The target was a cupin domain-containing protein from Actinomycetes.

Target sequence: MQITRSSVATVKGPADWFTGDVYIDAVAAAPDPSRVSANLVHFMPGARTHWHRHPLSQTVFVTEGVGLCQRRGGPVEVIRPGDRVLFEAYEEHWHGAAPDRLMVHLAINEGDEHHAVVHWGEPVTDDEYRAEPAG

Starting nanobody, numbered sequentially along its chain: QVQLVESGGGLVQPGGSLRLSCAASGFTFGLYNMNWYRQVPGQGLEWVTSINVLGLTYYADSVKGRFTVSRDNPKSTVSLQMNSLKPEDTGVYYCMARPFIFRDDKHWGQGTQVTVSS

A model of the two together, with the target as the first chain:
């Protein structure tokens, strides 16, 4: 048993993967042979991931604020605290904060047998981001 | 322009101590698990120790209890304190950065020589 006391220092999300200001607190980093990881991800208003997909699944659980997410070919969906979203294997998607609200979610990821977790794509354009949400 | 630069190697007597350091630049250090490997003469690379983004530490059986890995995220450094050194600890020590969550990139340093000899 190893205890990490209080969160390690928050890390700013790289511009290669995020538009806007995003901050990441690591929650779980399982050792081999486990490939599970988890992060608490803080999106400032208007901030979002680039389009991306996972070789396995990703689950996000919203803890604060108002978020948006979208799968390729689907509508933009609003997500709120208590909502949980499963992004299926190889499903291209993005998620982030609403334009005028921050959003915080736990992200749970699984790496495949080659330790691949995510394949990053293009930034989400302002037009894509501002598309009218469903519901 | 990712760089990992090891330092602190040298010649030391059996039973002695060394502290290795690895300075990182060109990537977001707090998103990377850090590792030490060694190239033993006549052998392949051998994993020595790891410290992940949560500060959890793991050691090869051959070094457990003698070596201590630590990281300083503000300084972008990882350190390896090596105590009770033995001749079989002789080798070139490499630090390696593996992304915690988002990339398939491994980054290797150029290595620092440790020689344990009377």

All structures and outcomes described here were computed, and none was measured in the lab.

## Mutant 1: R103L

Arg103, in the binder's CDR3 loop, rested against the target's Trp17. With R103L, predicted binding was essentially unchanged. The leucine lay against target His115 and Val117 instead, while contacts elsewhere slipped, including that of binder Leu31 with Trp17. Gains and losses may have cancelled out, and the starting design remained the incumbent, the best so far.

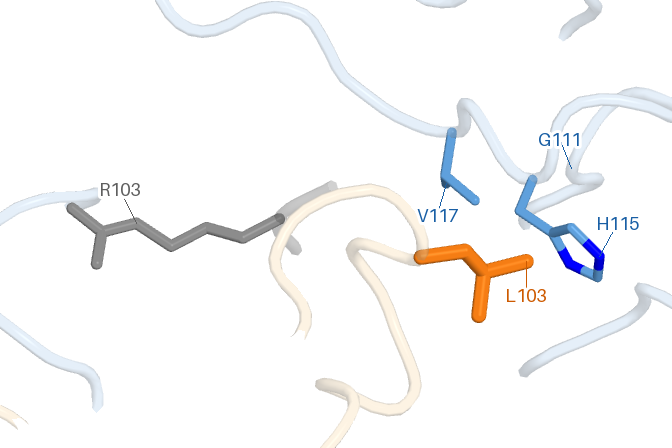
R103L near target Gly111, His115 and Val117, with the old binder laid onto the new pose (old side chain gray, new one orange, target residues blue). Dashes in these pictures mark polar contacts in a single prediction; the description keeps to bonds found in a majority of the models.

## Mutant 2: T28I and L56Q

T28I replaced a CDR1 threonine that grazed target Val11 and Pro14, and L56Q a CDR2 leucine that touched target Gln2. Predicted binding improved, making this the incumbent. Ile28 settled against Pro14, which binder Leu31 released, and Gln56 stayed on Gln2. A greasier side chain may suit the proline, and a polar one the glutamine, but neither substitution was tested alone.

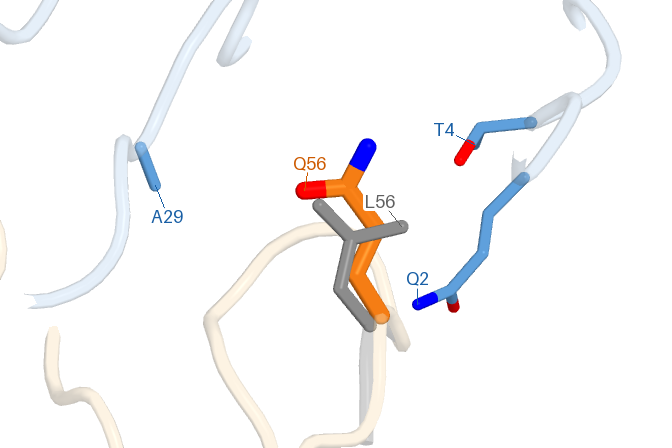
L56Q with target Gln2, Thr4 and Ala29.

## Mutant 3: L54E

Leu54 in CDR2 nestled among target Thr4, Ala26, Val27 and Ala28, its backbone hydrogen-bonded to Thr4. L54E sharply reduced predicted binding. The mutant could not be placed reliably on the target, probably because this largely nonpolar patch offered a carboxylate little in exchange for its lost water.

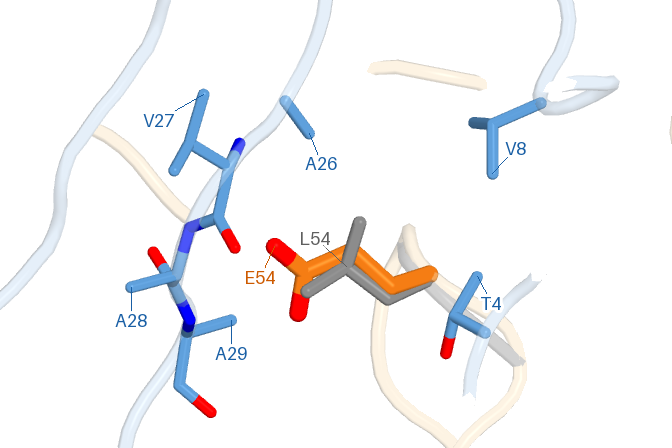
L54E laid onto the earlier pose, among target Thr4, Val8 and Ala26 to Ala29.

## Mutant 4: Y58T

Y58T removed a CDR2 aromatic ring that leaned on target Pro31. Predicted binding stayed about the same, and the incumbent was kept. Threonine still reached Pro31, suggesting that the ring was dispensable. Elsewhere, binder Ile101 picked up target Asn39, and binder Leu54 let go of target Val27.

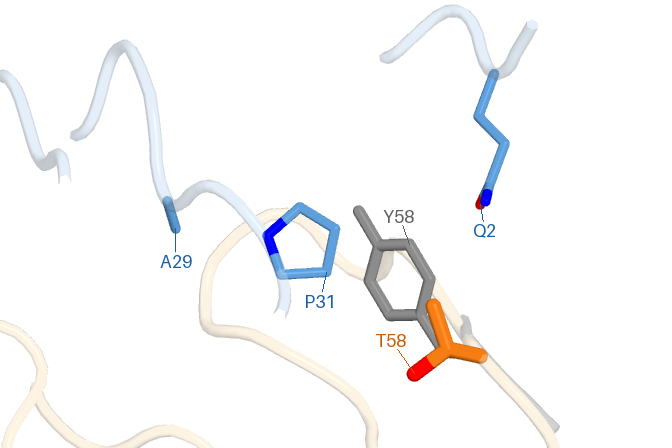
Y58T beside target Gln2, Ala29 and Pro31.

## Mutant 5: L54T and F100A

L54T altered the CDR2 leucine on target Thr4 and Ala26 to Ala28, while F100A trimmed a CDR3 ring that covered target Ala26, Ala29 and Ser37. Together they greatly reduced predicted binding, and no dependable complex emerged. Shrinking neighboring hydrophobic side chains likely stripped away too much packing, though the blame could not be divided between them.

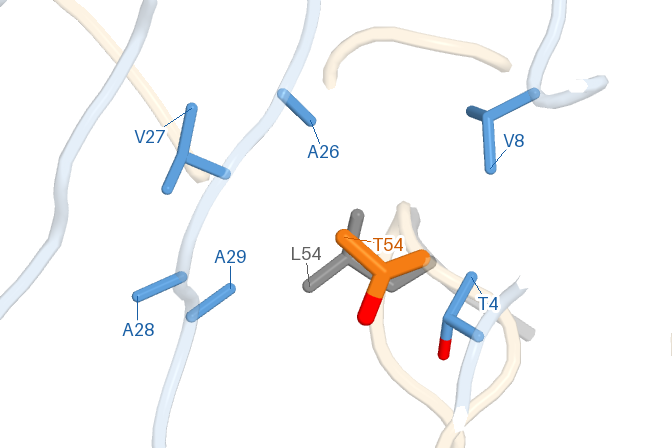
L54T with target Thr4, Val8 and Ala26 to Ala29.

## Mutant 6: F102Y

Phe102 in CDR3 lay against the target's Trp17 and Trp120, and F102Y gave its ring a hydroxyl. This left predicted binding about level, so the incumbent stayed. Tyr102 left the tryptophans and only brushed target His115, Val117 and Val118. The aromatic contacts were apparently worth less than they looked.

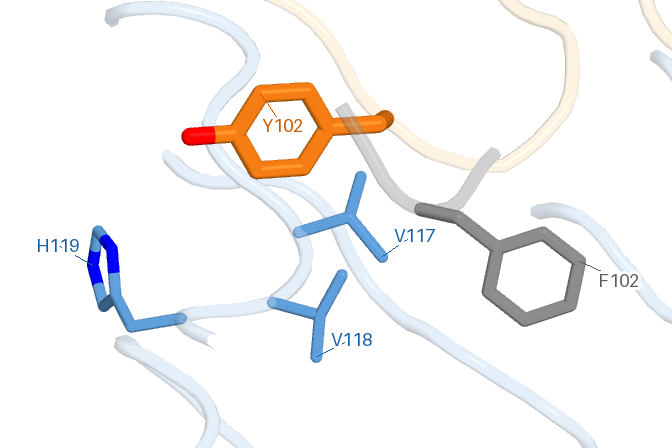
F102Y near target Val117, Val118 and His119, with the old binder laid onto the new pose.

## Mutant 7: Q56Y and F102E

Q56Y enlarged the CDR2 residue touching target Gln2, and F102E put an acid in place of the CDR3 ring on target Trp17 and Trp120. Predicted binding was strongly reduced. With no trustworthy pose to inspect, the cause was uncertain: a charge beside the tryptophans could have been costly, as could the bulk at binder position 56.

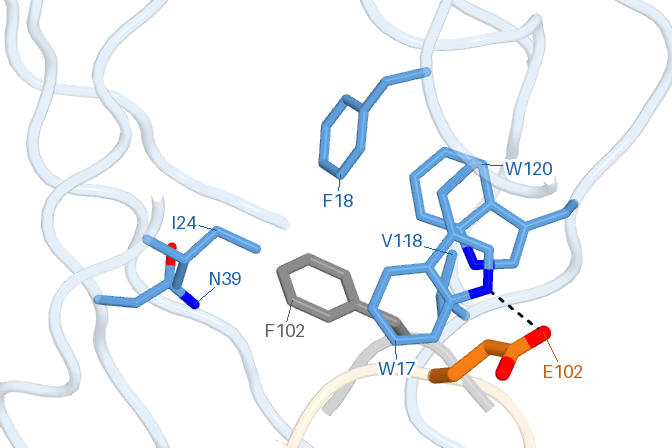
F102E among target residues including Trp17, Val118 and Trp120.

## Mutant 8: Y58W and R103F

Y58W widened the CDR2 ring on target Pro31, and R103F replaced the CDR3 arginine, which by now only skimmed target Val118. There was no appreciable change in predicted binding, and neither was kept.

Trp58 held Pro31, Phe103 met target Ala116 and Val118, and the backbone of binder Phe100 hydrogen-bonded to target Ser37. However, binder Leu54 lost its hydrogen bond and part of its packing, so gains in CDR3 may have been offset in CDR2.

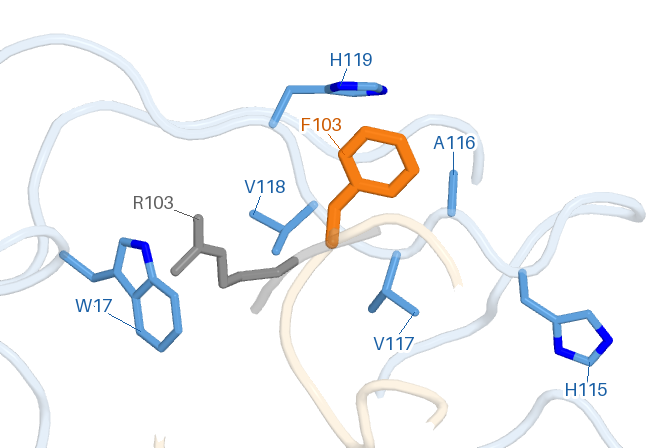
R103F with target Trp17 and His115 to His119.

## Mutant 9: P99N and R103L

In CDR3, Pro99 had no lasting contact with the target, and Arg103 barely reached target Val118. Combining P99N with R103L improved predicted binding and produced a new incumbent.

Asn99 only grazed target Trp17, but Leu103 tucked against target Arg35, His115 and Val117. New hydrogen bonds joined binder Asn33 to the backbone of target Ala29, and the backbone of binder Asp104 to that of His115, although binder Leu54 lost its bond to target Thr4. R103L alone had made no difference in the starting design, so removing the rigid proline may have let the loop take advantage of the leucine.

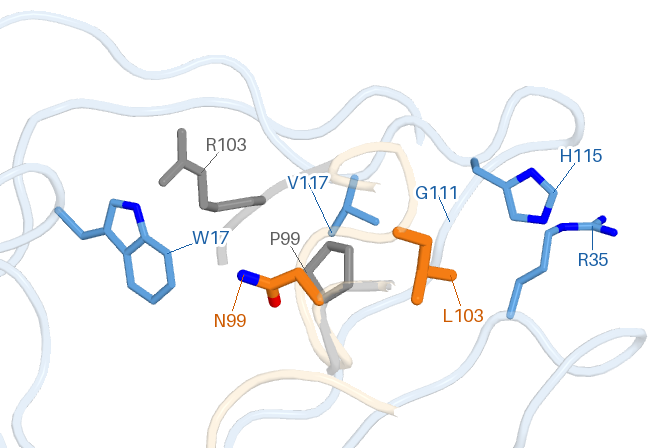
R103L and P99N near target Trp17, Arg35, His115 and Val117, with the old binder laid onto the new pose.

## Mutant 10: L103D

L103D swapped the CDR3 leucine on target Arg35, His115 and Val117 for a short acid. Predicted binding was reduced. Asp103 made a backbone hydrogen bond with His115, but the side-chain packing vanished, as did the hydrogen bonds from binder Asn33 and Asp104. Despite the nearby arginine, this spot seemed to prefer nonpolar bulk to a negative charge.

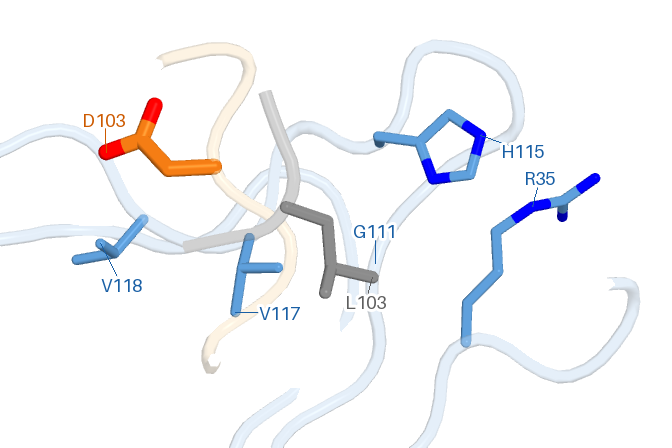
L103D with target Arg35, His115, Val117 and Val118.

## Mutant 11: R98G

Arg98, near the start of CDR3, leaned on target His115. Removing its side chain with R98G reduced predicted binding. Glycine made no persistent contact, and binder Phe102 lost touch with target Val117. Both the missing packing and a floppier loop could have contributed.

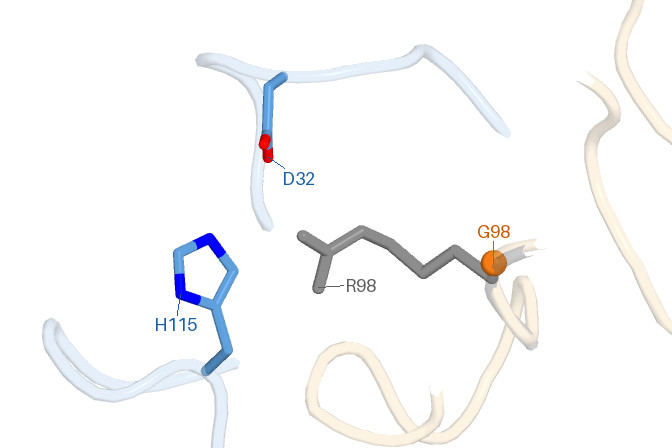
R98G beside target Asp32 and His115.

## Mutant 12: V53L and I101M

V53L lengthened a CDR2 residue in faint contact with target Ala26 and Ala29, and I101M replaced a CDR3 residue on target Asn109. The result was a large reduction in predicted binding.

Leu53 reached Ala26 and Met101 moved to target Ile24, but binder Asn33 and Phe100 both lost Ala29, and binder Leu31 lost target Trp17. One or both longer side chains may have nudged the other contacts out of place.

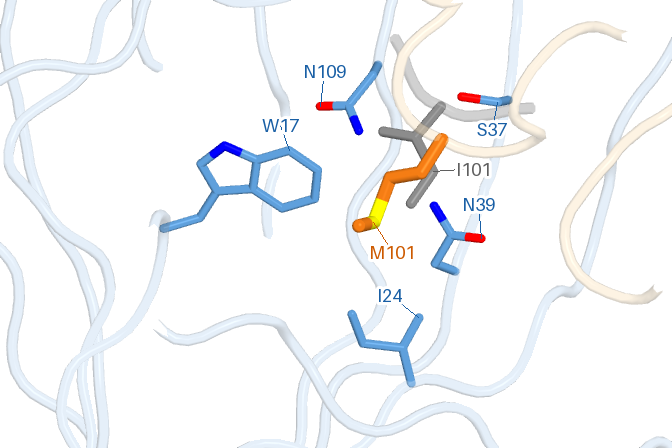
I101M among target Trp17, Ile24, Ser37, Asn39 and Asn109.

## Mutant 13: N99V and F102V

N99V and F102V placed valines in CDR3, where Asn99 had brushed target Trp17 and Phe102 had touched target Trp17, Val117, Val118 and Trp120. The pair reduced predicted binding.

Val99 found no stable partner, while Val102 kept most of the ring's contacts. Binder Asn33 lost its hydrogen bond and Leu103 left target Arg35, although binder Arg98 gained a bond to target His115. Valine branches close to the backbone, which perhaps disfavored this loop's shape.

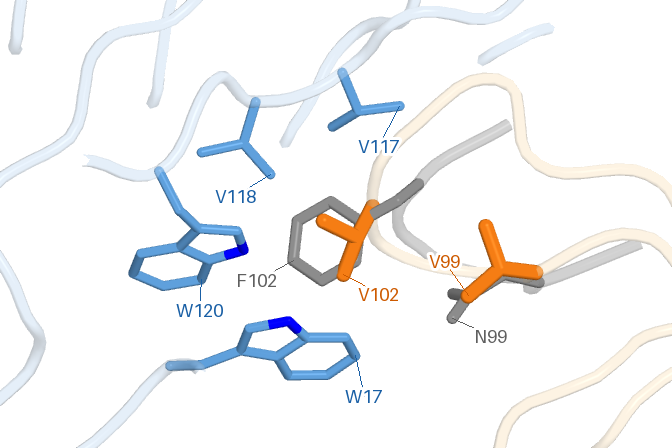
F102V and N99V with target Trp17, Val117, Val118 and Trp120.

## Mutant 14: L31Y and N33W

In CDR1, Leu31 sat against target Val11 and Trp17, and Asn33 hydrogen-bonded to the backbone of target Ala29. After L31Y and N33W, predicted binding was severely reduced, and no convincing pose was found. The rings may have been too large to fit, though either could have been responsible.

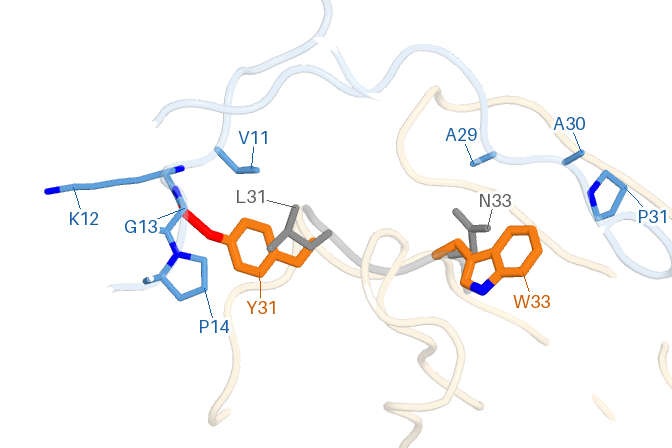
L31Y and N33W near target Val11 to Pro14 and Ala29 to Pro31.

## Mutant 15: Q56L and L103Q

Q56L restored the original CDR2 leucine beside target Gln2, while L103Q replaced the CDR3 leucine on target Arg35, His115 and Val117. Predicted binding was reduced by a wide margin.

Both new residues kept those partners, and Gln103 even hydrogen-bonded to the backbone of Arg35. Binder Asn33 lost its hydrogen bond while Leu54 regained its own. Burying a polar amide may have been costly, but the contacts did not explain so large a drop.

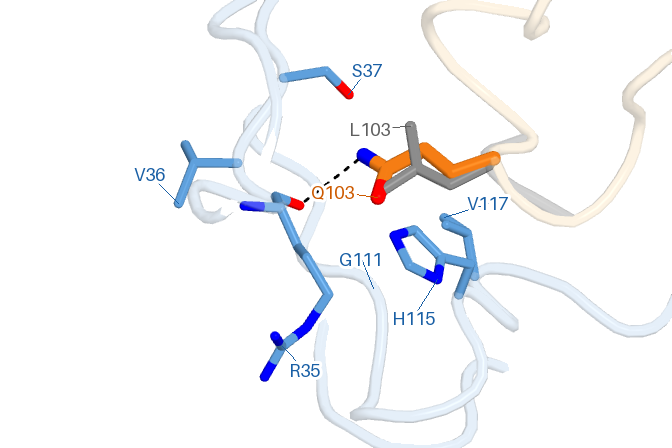
L103Q with target Arg35 to Ser37, His115 and Val117.

## Mutant 16: Y58L and F100A

Y58L changed the CDR2 tyrosine on target Pro31, and F100A removed the CDR3 ring spanning target Ala26, Ala29, Ser37 and Asn39. This mutant showed reduced predicted binding. Leu58 still touched Pro31, whereas Ala100 scarcely reached Ser37, and binder Asn33 and Gln56 lost their contacts. Since position 58 had tolerated threonine earlier, the missing phenylalanine was the likelier cause.

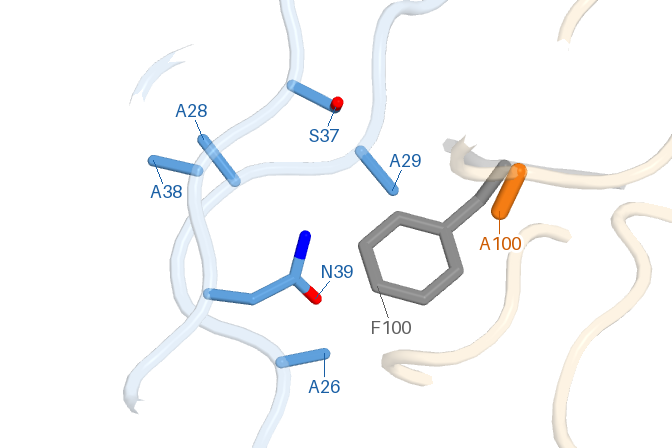
F100A among target residues including Ala26, Ala29, Ser37 and Asn39.

## Mutant 17: F102Q

F102Q put a neutral amide in place of the CDR3 ring on target Trp17, Val117, Val118 and Trp120. Predicted binding improved, and the mutant became the incumbent. Gln102 retained only Val118, but binder Asn99 and Ile101 closed in on Trp17, and binder Leu31 regained target Pro14. Removing the ring plausibly gave these residues room to settle.

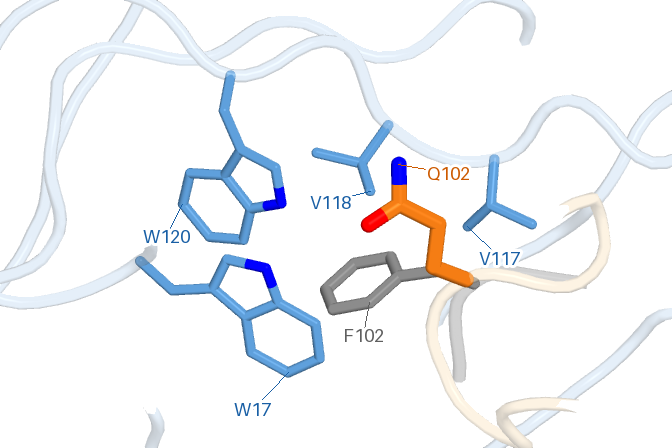
F102Q with target Trp17, Val117, Val118 and Trp120.

## The resulting design

Mutant 17 was the best overall, with predicted binding greatly improved over the start and a confidently modelled interface. It carried T28I, L56Q, P99N, F102Q and R103L.

Final sequence: QVQLVESGGGLVQPGGSLRLSCAASGFIFGLYNMNWYRQVPGQGLEWVTSINVLGQTYYADSVKGRFTVSRDNPKSTVSLQMNSLKPEDTGVYYCMARNFIQLDDKHWGQGTQVTVSS

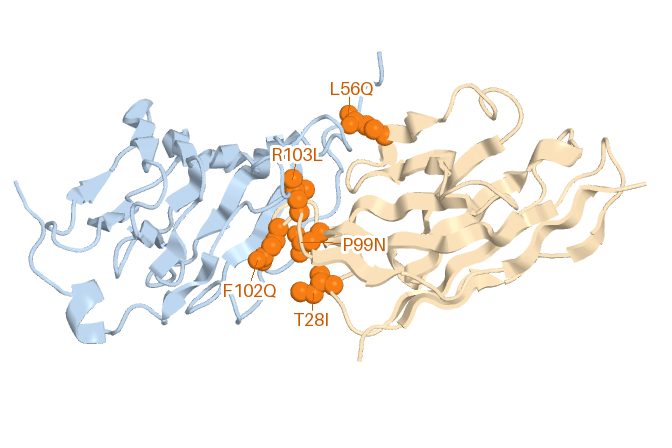
The whole final complex, with the target pale blue, the binder pale orange and side chains that differ from the start as orange spheres.

## What this target wants

The predictions favored a hydrophobic center, with binder Leu54 on target Thr4, Val8 and Ala26, and binder Phe100 across target Ala26, Ala29, Ser37 and Asn39. They also favored aliphatic side chains around it: binder Ile28, Leu31 and Ile101 around target Pro14 and Trp17, and binder Leu103 against target Arg35, His115 and Val117.

Polar residues completed the modelled fit. Binder Asn33 and Asn52 hydrogen-bonded to the backbone of target Ala29, binder Gln56 and Thr57 met target Gln2, and binder Arg98 and Asp104 held target His115. Within the binder, Asn99 was favored in company with Leu103, glutamine outdid phenylalanine at 102, and position 58 was permissive.

The predictions argued against acids at binder positions 54 and 103, and against glycine at 98. Less certainly, because the substitutions came in pairs, they also discouraged shrinking Phe100, placing glutamate at 102 or glutamine at 103, putting valines at 99 and 102, and fitting longer or bulkier side chains at 31, 33, 53 and 101.